Mutating a minibinder against a Burkholderiales head-tail adaptor protein

The binder covers a patch of strands and an adjoining helix on the head-tail adaptor protein from Burkholderiales. Tyrosine, valine and leucine offer nonpolar surface there, bordered by arginines, lysines and a glutamate.

Target sequence: MRLYGTSKLAKFAEAHPSSRGPLATWQLEVEEATWSGPDAVRARYLTAVVEPIRVVFNIKDLYKIDVTTRFERGVLLVENVWAVTLAPALRRSANSAAMGSRA

Starting binder: MKLTEEQLEKMKELIRDFDKEVKENPESFDEAAEKLRKKLAVILGDEELAEDLVFFLAAAVARSGLDKALDIIEDFYEENQ

Predicted complex (target, then binder):
């Protein structure tokens, strides 16, 4: 896929050095991917929130990447990147994908 | 391709005009987006790039508003230096 908005990744990684590795890995995976539609993203990224023209990726339960997608042209745009702020119980557990908010 | 500050300011003006047009006349959204794409293609000298950019800008205006679309234009300028 072709990825736009990479300056947002670079700026976030500079502000959050621990994110550099995980974000770089994600970017390479997306750039090498050949996703034909939302279902291909869901199959690869089980924790992602997937909509027809939008995906929110979950990176190690630490970071979120919000993208706009156009699968028919093989393009994505990074719209936002942020660090996850969770109650400690949610961060440790979520026991197998369940999100039990204690906040 | 290297974008100039003049091209950046022209693209910002175009997206402000697009936002105003679709707010005043929402049923014209698709027509307004096609006019924007044609003008972007002239500025950029690249039809395929204009096709991708107009999709992201129009989606941003519809979903998030003008400030997000301007942010996309600024990121695009920075990434094409």
């Amino acid at each position: 896929m072709r990825l736009y908005g990479t300056s947002k990744l670079a700026k976030f990684a500079e502000a959050h050095p621990s994110s550099r590795g995980p974000l770089a890995t994600w970017q390479l995976e997306v750039e090498e991917a050949t996703w034909s539609g939302p279902d291909a993203v869901r199959a690869r990224y089980l924790t992602a929130v997937v909509e027809p023209i939008r995906v929110v990726f979950n990176i190690k339960d630490l970071y979120k990447i919000d993208v706009t997608t156009r699968f028919e042209r093989g393009v994505l745009l990074v719209e936002n990147v942020w660090a996850v702020t969770l109650a400690p119980a949610l961060r440790r557990s979520a026991n197998s994908a369940a999100m039990g908010s204690r906040a | 391709m290297k974008l100039t500050e003049e091209q950046l300011e022209k693209m910002k003006e175009l997206i402000r005009d697009f936002d105003k047009e679709v707010k005043e006349n929402p049923e014209s959204f698709d027509e307004a987006a096609e006019k924007l794409r044609k003008k972007l293609a002239v500025i950029l000298g690249d039809e395929e790039l204009a096709e991708d950019l107009v999709f992201f800008l129009a989606a941003a205006v519809a979903r998030s508003g003008l400030d997000k679309a301007l942010d996309i234009i600024e990121d695009f300028y920075e990434e094409n230096q």

All structures here, and all verdicts on whether binding rises, falls or holds, are computed rather than measured.

On binder helix 3, Phe56 rests against target Tyr4, Thr68, Val75, Leu76 and Leu77, while binder Asp52 forms salt bridges with target Arg2 and Arg73. Binder helix 4 presents acidic side chains to target Lys8 and Lys11. Each step is compared with the baseline, the best design so far.

1. What happens to binding with binder Asp52 to Pro, Phe55 to Leu and Glu79 to Ser? Prediction: it gets much weaker. No reliable pose emerges, so any explanation rests on the old contacts. Proline removes the salt bridges of Asp52 and may distort helix 3. Leucine replaces a ring lying against target Ile53 and Arg70, and serine may be too short to reach the backbone of target Gly5, Thr6 and Ser7.

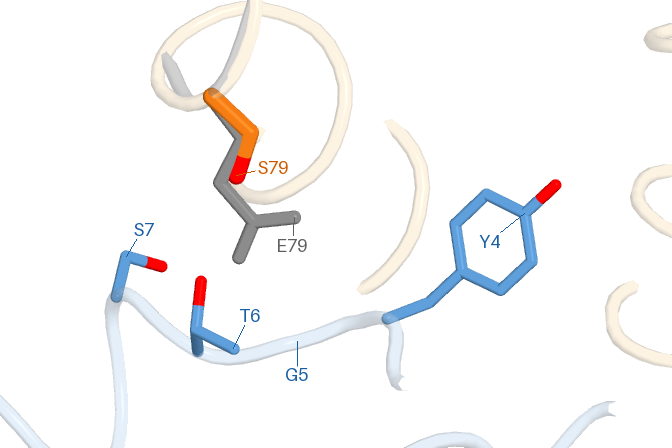
Binder Glu79 to Ser, overlaid on the baseline pose, with the old side chain gray, the new one orange and target Tyr4, Gly5, Thr6 and Ser7 blue. Throughout, dashed lines are the polar contacts of just the one model drawn; the text follows the consensus of the predictions, so the two can differ.

2. Does binding go down after binder Asp52 to Glu and Asp75 to Ser? Prediction: yes, sharply. Glu52 keeps the salt bridges and the hydrogen bond to target Tyr4, but Ser75 gives up a salt bridge with target Lys8. Other contacts shift, with binder Phe55 leaving target Ile53 and binder Leu53 and Phe76 meeting target Tyr4. The lost charge or the longer side chain at 52 could be responsible.

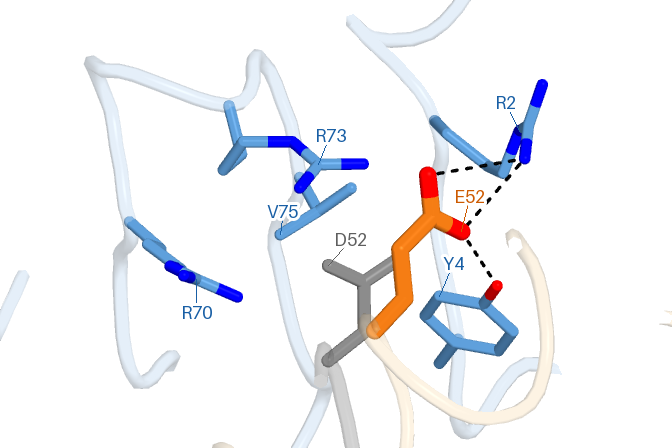
Binder Asp52 to Glu beside target Arg2, Tyr4, Arg73 and Val75.

3. If only improvements are worth keeping, does binder Glu48 to Arg with Lys68 to Ser qualify? Prediction: it does not; binding drops steeply. Arg48 hydrogen bonds to the backbone of target Arg73, but replaces a salt bridge with positive charge near target Arg2 and Arg73, which probably repel it. Ser68 also loses a hydrogen bond to the backbone of target Glu79.

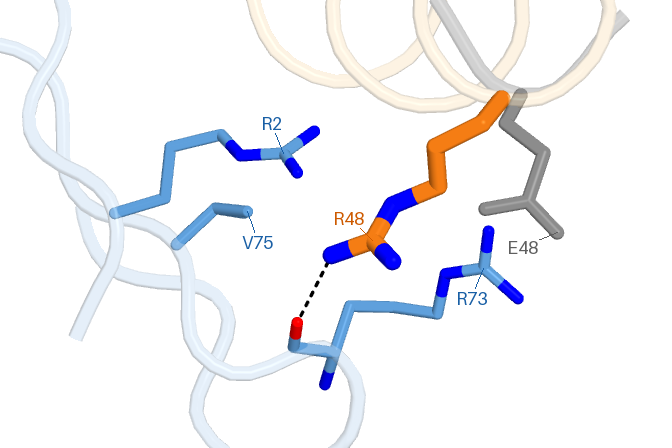
Binder Glu48 to Arg near target Arg2, Arg73 and Val75.

4. Would you expect binder Asp52 to Ser, Phe56 to Asp and Glu78 to Tyr to destabilise the complex? Prediction: yes, severely. The binder cannot be placed with confidence. The mutations remove acids that pair with target Arg2, Arg73 and Lys11, and Asp56 would put a charge on nonpolar surface, where shedding its water is likely costly.

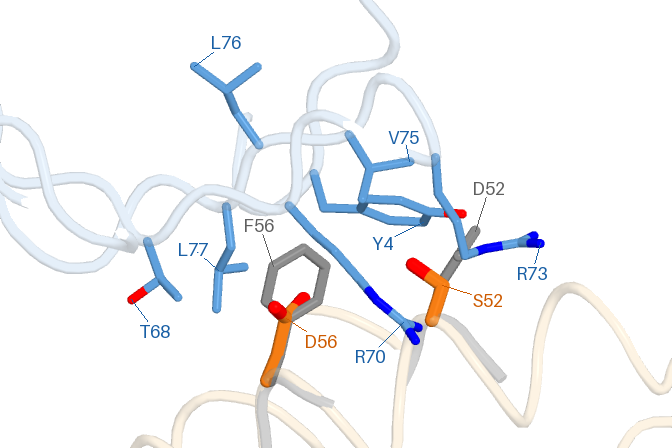
Binder Phe56 to Asp and Asp52 to Ser, overlaid on the baseline pose, with target Tyr4, Arg73, Val75 and Leu77.

5. With Glu48 to Val, Asp52 to Tyr and Phe56 to His, would the binder hold on more firmly? Prediction: no, far less firmly. Its pose is uncertain. Both acids that pair with target Arg73 disappear, and the smaller, more polar histidine probably covers the strands less well than phenylalanine.

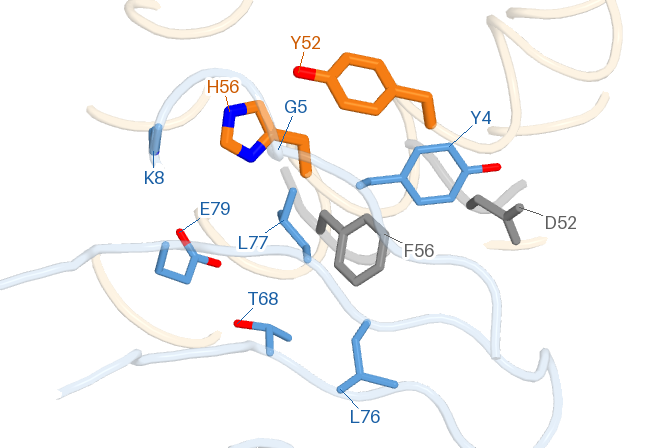
Binder Phe56 to His and Asp52 to Tyr with target Tyr4, Thr68, Leu76 and Leu77.

6. How does binding respond to binder Phe56 to Tyr and Glu78 to Met? Prediction: it weakens greatly. There is no dependable pose. Tyrosine adds only a hydroxyl, but the site may lack room or a partner for it. Methionine also forfeits the salt bridge with target Lys11, so neither mutation can take the blame alone.

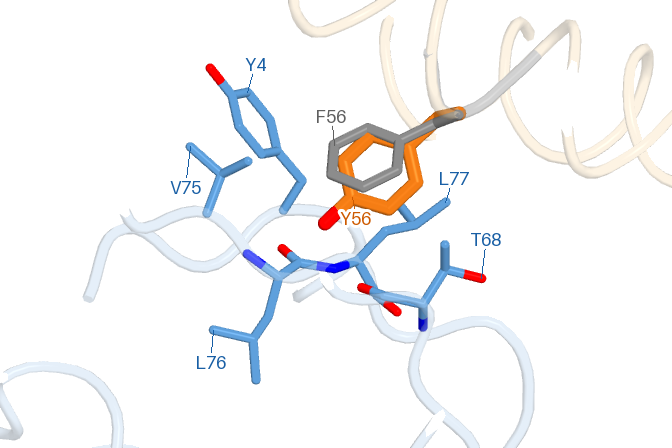
Binder Phe56 to Tyr, overlaid on the baseline pose, against target Tyr4, Thr68, Val75 and Leu77.

7. Does binding fall after binder Ile15 to Val, Glu48 to Gly and Lys68 to Ala? Prediction: no, it stays about level, and the baseline is kept. Position 15 has no steady contact with the target. Gly48 trades the salt bridge with target Arg73 for a backbone hydrogen bond. Ala68 loses its hydrogen bond to target Glu79, while binder Ser64 gains one. Both original side chains seem dispensable, which suggests that step 3 suffers mainly from repulsion.

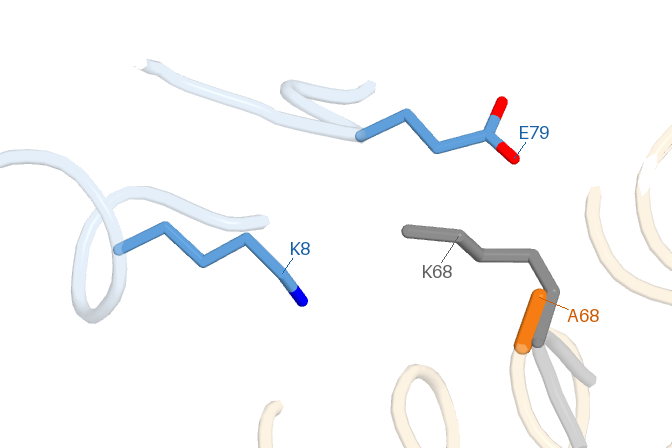
Binder Lys68 to Ala near target Lys8 and Glu79.

8. Do binder Asp52 to Trp, Phe55 to Gln and Ile72 to Arg qualify as an improvement? Prediction: they do not; binding is far weaker. No convincing pose is found. Bulky tryptophan cannot replace the aspartate's salt bridges, glutamine offers less nonpolar surface to target Ile53, and arginine brings charge where isoleucine meets target Leu77. Any of these could contribute.

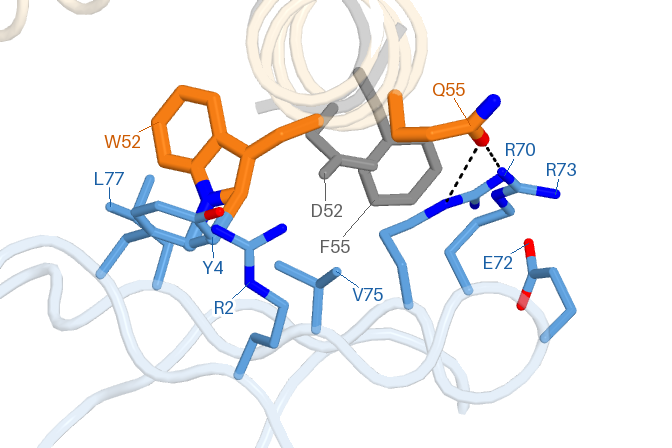
Binder Asp52 to Trp and Phe55 to Gln with target Arg2, Tyr4, Arg70 and Arg73.

9. Should binder Glu48 to Pro, Phe56 to Ile and Glu79 to Lys destabilise the complex? Prediction: yes, greatly. The new contacts are uncertain. Isoleucine is nonpolar but lacks a broad ring, and lysine cannot accept hydrogen bonds from the backbone of target Gly5, Thr6 and Ser7. Proline removes a salt bridge and may also disturb helix 3.

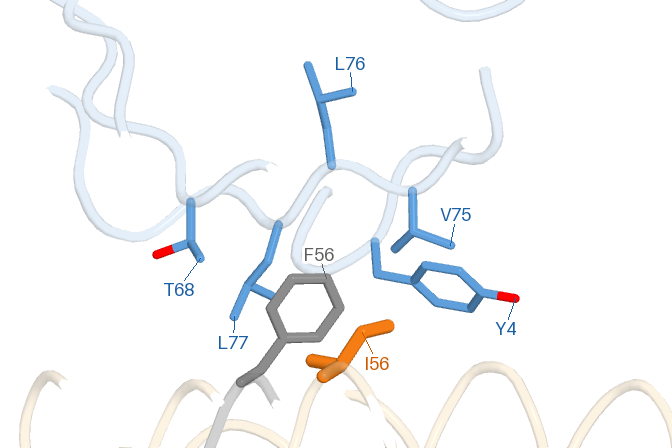
Binder Phe56 to Ile with target Tyr4, Thr68, Val75 and Leu77.

10. Given Phe56 to His, Asp75 to Asn and Glu79 to Gln, would the binder grip more tightly? Prediction: no, much less tightly. Again no pose can be trusted. The amides keep roughly the shape of the acids but drop their charge near the target's basic helix, including the pairing with target Lys8. Histidine may compound this by weakening the nonpolar packing.

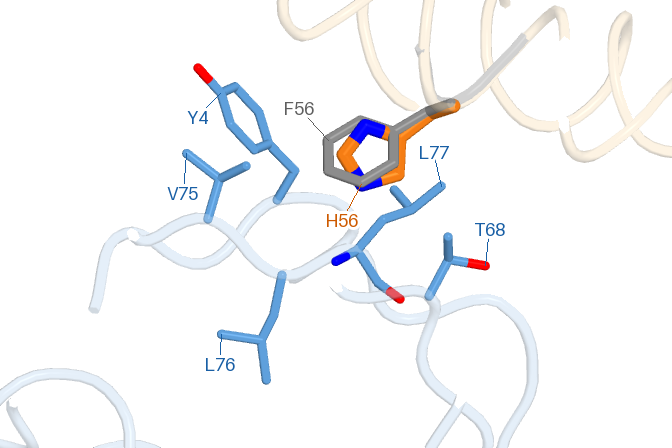
Binder Phe56 to His, overlaid on the baseline pose, beside target Tyr4, Val75 and Leu77.

11. What do binder Glu51 to Asp, Phe55 to Tyr and Glu79 to Pro do to binding? Prediction: it becomes much weaker. Asp51 keeps a salt bridge with target Arg70 and adds one with Arg73, while Tyr55 leaves target Ile53 and hydrogen bonds to the backbone of target Thr69. Pro79 loses the hydrogen bonds to target Gly5, Thr6 and Ser7, and binder Glu78 parts from target Lys11. These losses plausibly outweigh the new polar contacts.

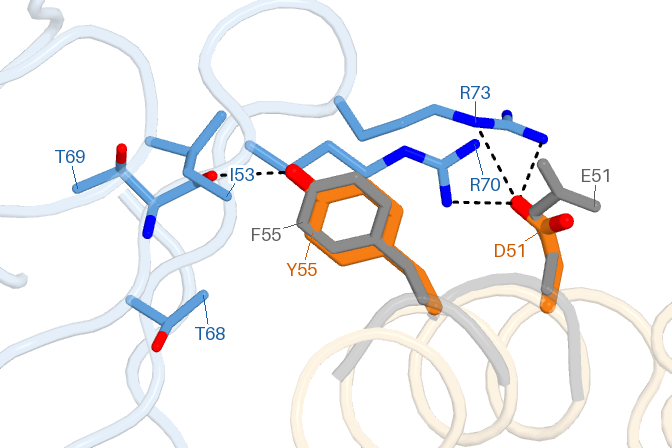
Binder Phe55 to Tyr and Glu51 to Asp with target Ile53, Thr69, Arg70 and Arg73.

12. Is binding reduced by binder Phe55 to Tyr and Ile72 to Thr? Prediction: yes, by a wide margin. Tyr55 again exchanges contact with target Ile53 for a hydrogen bond to target Thr69. The smaller, polar Thr72 only grazes target Leu77, against which isoleucine sits. An added hydrogen bond apparently does not repay the lost nonpolar contact.

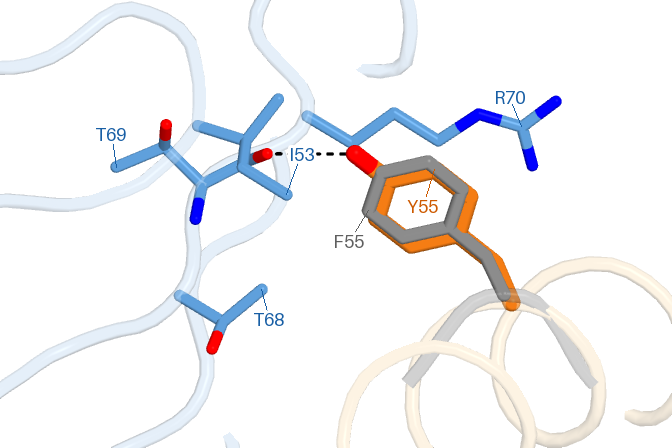
Binder Phe55 to Tyr among target Ile53, Thr68, Thr69 and Arg70.

13. Does binder Leu49 to Ile with Lys68 to Arg count as an improvement? Prediction: it does; binding goes up, and both mutations enter the baseline. Where lysine bonds to the backbone of target Glu79, Arg68 lies against that residue, forms a salt bridge with it and hydrogen bonds to the backbone of target Val78. Its broad charged group may explain the gain, although it remains near target Lys8. Ile49 largely withdraws from target Tyr4 as binder Phe76 makes contact there, and binder Glu48 adds a backbone hydrogen bond to target Arg73.

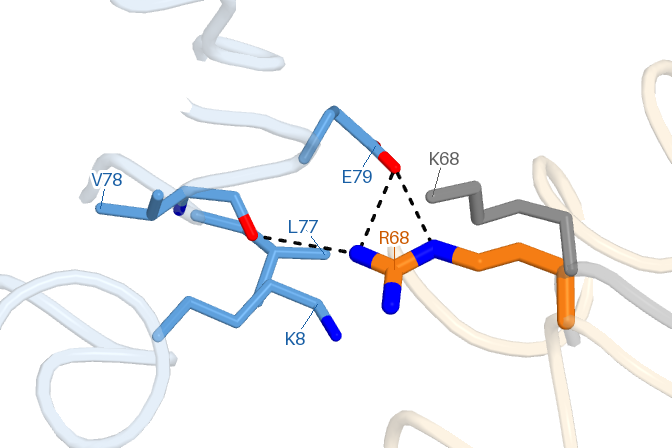
Binder Lys68 to Arg with target Lys8, Leu77, Val78 and Glu79.

14. Would binder Arg68 to Ala and Leu70 to Ile make the complex less stable? Prediction: yes, it is likely destabilised. Alanine loses the contacts with target Val78 and Glu79, whereas binder position 70 has no steady target contact before or after. This points to the arginine, though an effect of Ile70 on the binder's fold cannot be excluded.

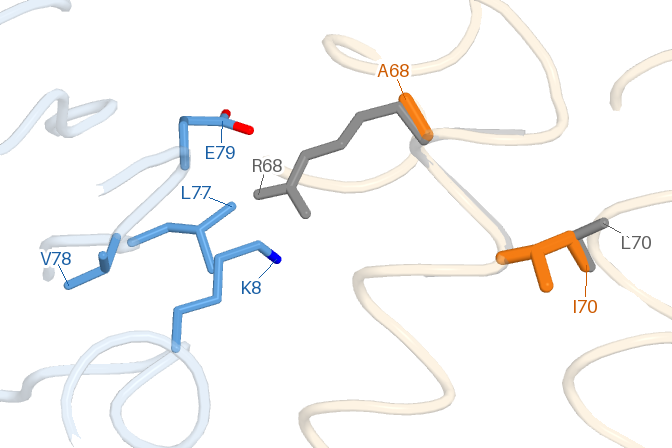
Binder Arg68 to Ala and Leu70 to Ile with target Lys8, Val78 and Glu79.

15. Would the binder hold more firmly with Arg68 to Phe and Glu78 to Gln? Prediction: no, far less firmly. Phe68 merely brushes target Glu79, and Gln78 loses the salt bridge with target Lys11. Removing charge pairs at both ends of binder helix 4 probably loosens it, and aromatic bulk seems no substitute.

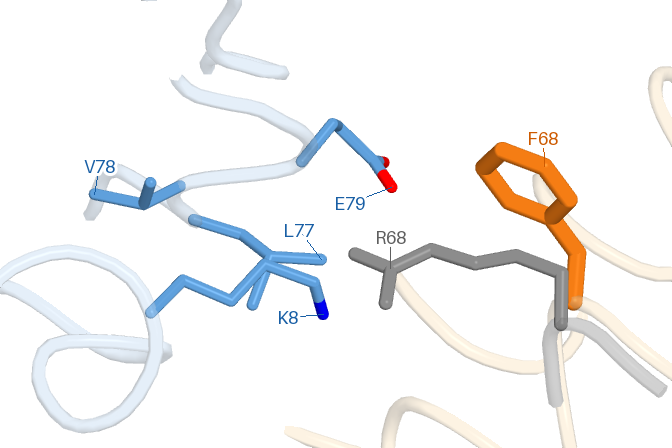
Binder Arg68 to Phe near target Lys8, Leu77, Val78 and Glu79.

16. What happens with binder Glu5 to Lys, Ala59 to Val and Asp71 to Glu? Prediction: binding improves, and all three join the baseline. Val59 reaches target Ile53, where alanine makes no steady contact. Glu71 keeps the salt bridge with target Lys8 on a longer side chain, Lys5 stays off the interface, and binder Asp75 loses a hydrogen bond to target Ser7. The added nonpolar contact is a plausible cause, but it is not tested alone.

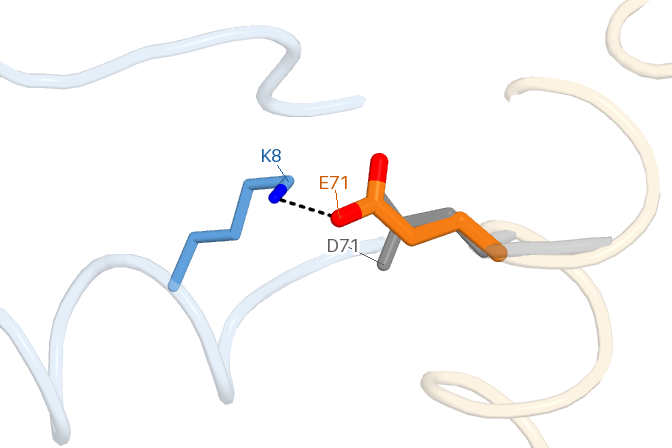
Binder Asp71 to Glu beside target Lys8.

17. Would you expect binder Glu48 to Trp, Ile49 to Arg and Phe56 to His to destabilise the complex? Prediction: yes, severely. No reliable pose remains. Tryptophan removes the salt bridge with target Arg73, arginine adds positive charge near an already basic surface, and histidine again replaces the nonpolar ring. All three may contribute.

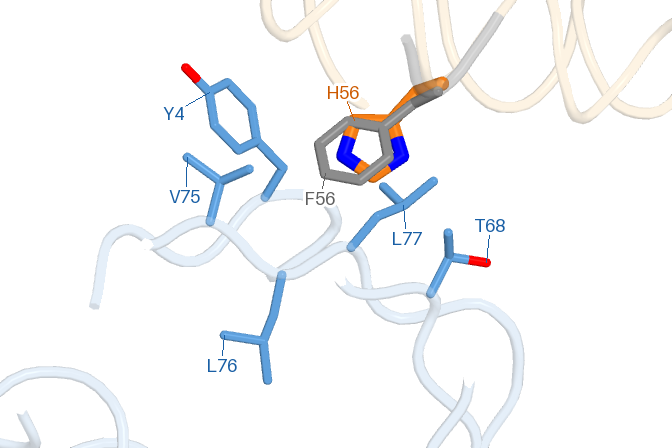
Binder Phe56 to His, overlaid on the baseline pose, with target Tyr4, Thr68, Val75 and Leu77.

The best design comes from step 16 and is predicted to bind far better than the start. It carries Glu5 to Lys, Leu49 to Ile, Ala59 to Val, Lys68 to Arg and Asp71 to Glu.

Final binder: MKLTKEQLEKMKELIRDFDKEVKENPESFDEAAEKLRKKLAVILGDEEIAEDLVFFLAVAVARSGLDRALEIIEDFYEENQ

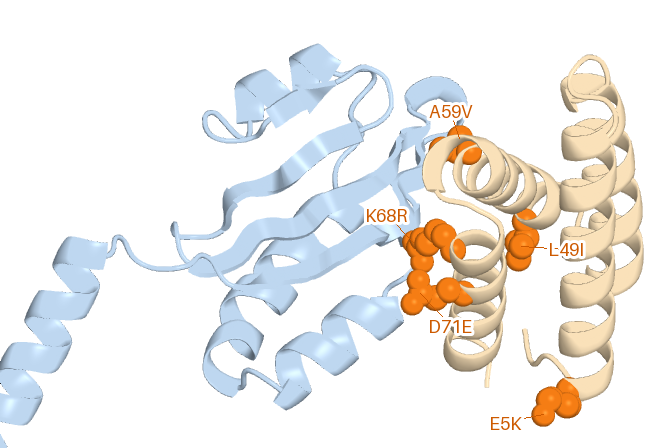
The final complex, with the target pale blue, the binder pale orange and side chains that differ from the start as orange spheres.

The predictions favor a nonpolar centre. Binder Phe56 spans target Tyr4, Thr68 and Val75 through Leu77, supported by binder Leu53 and Phe76 on target Tyr4, Ile72 on target Leu77, Val59 on target Ile53 and Phe55 on target Arg70.

Around this centre they favor complementary charges: binder Asp52 for target Arg2 and Arg73, Glu51 for target Arg70, Glu71 for target Lys8, Glu78 for target Lys11, and Arg68 for target Glu79. The binder's own Glu79 suits the backbone at the start of the target helix. Binder position 48 appears able to lose its acid, but a positive charge there looks unfavorable.

They argue against replacing binder Asp52, Phe55, Phe56 or Glu79, making the centre more polar, or neutralising the interface acids of helix 4. Every step combines mutations, so each preference for a single position remains an inference.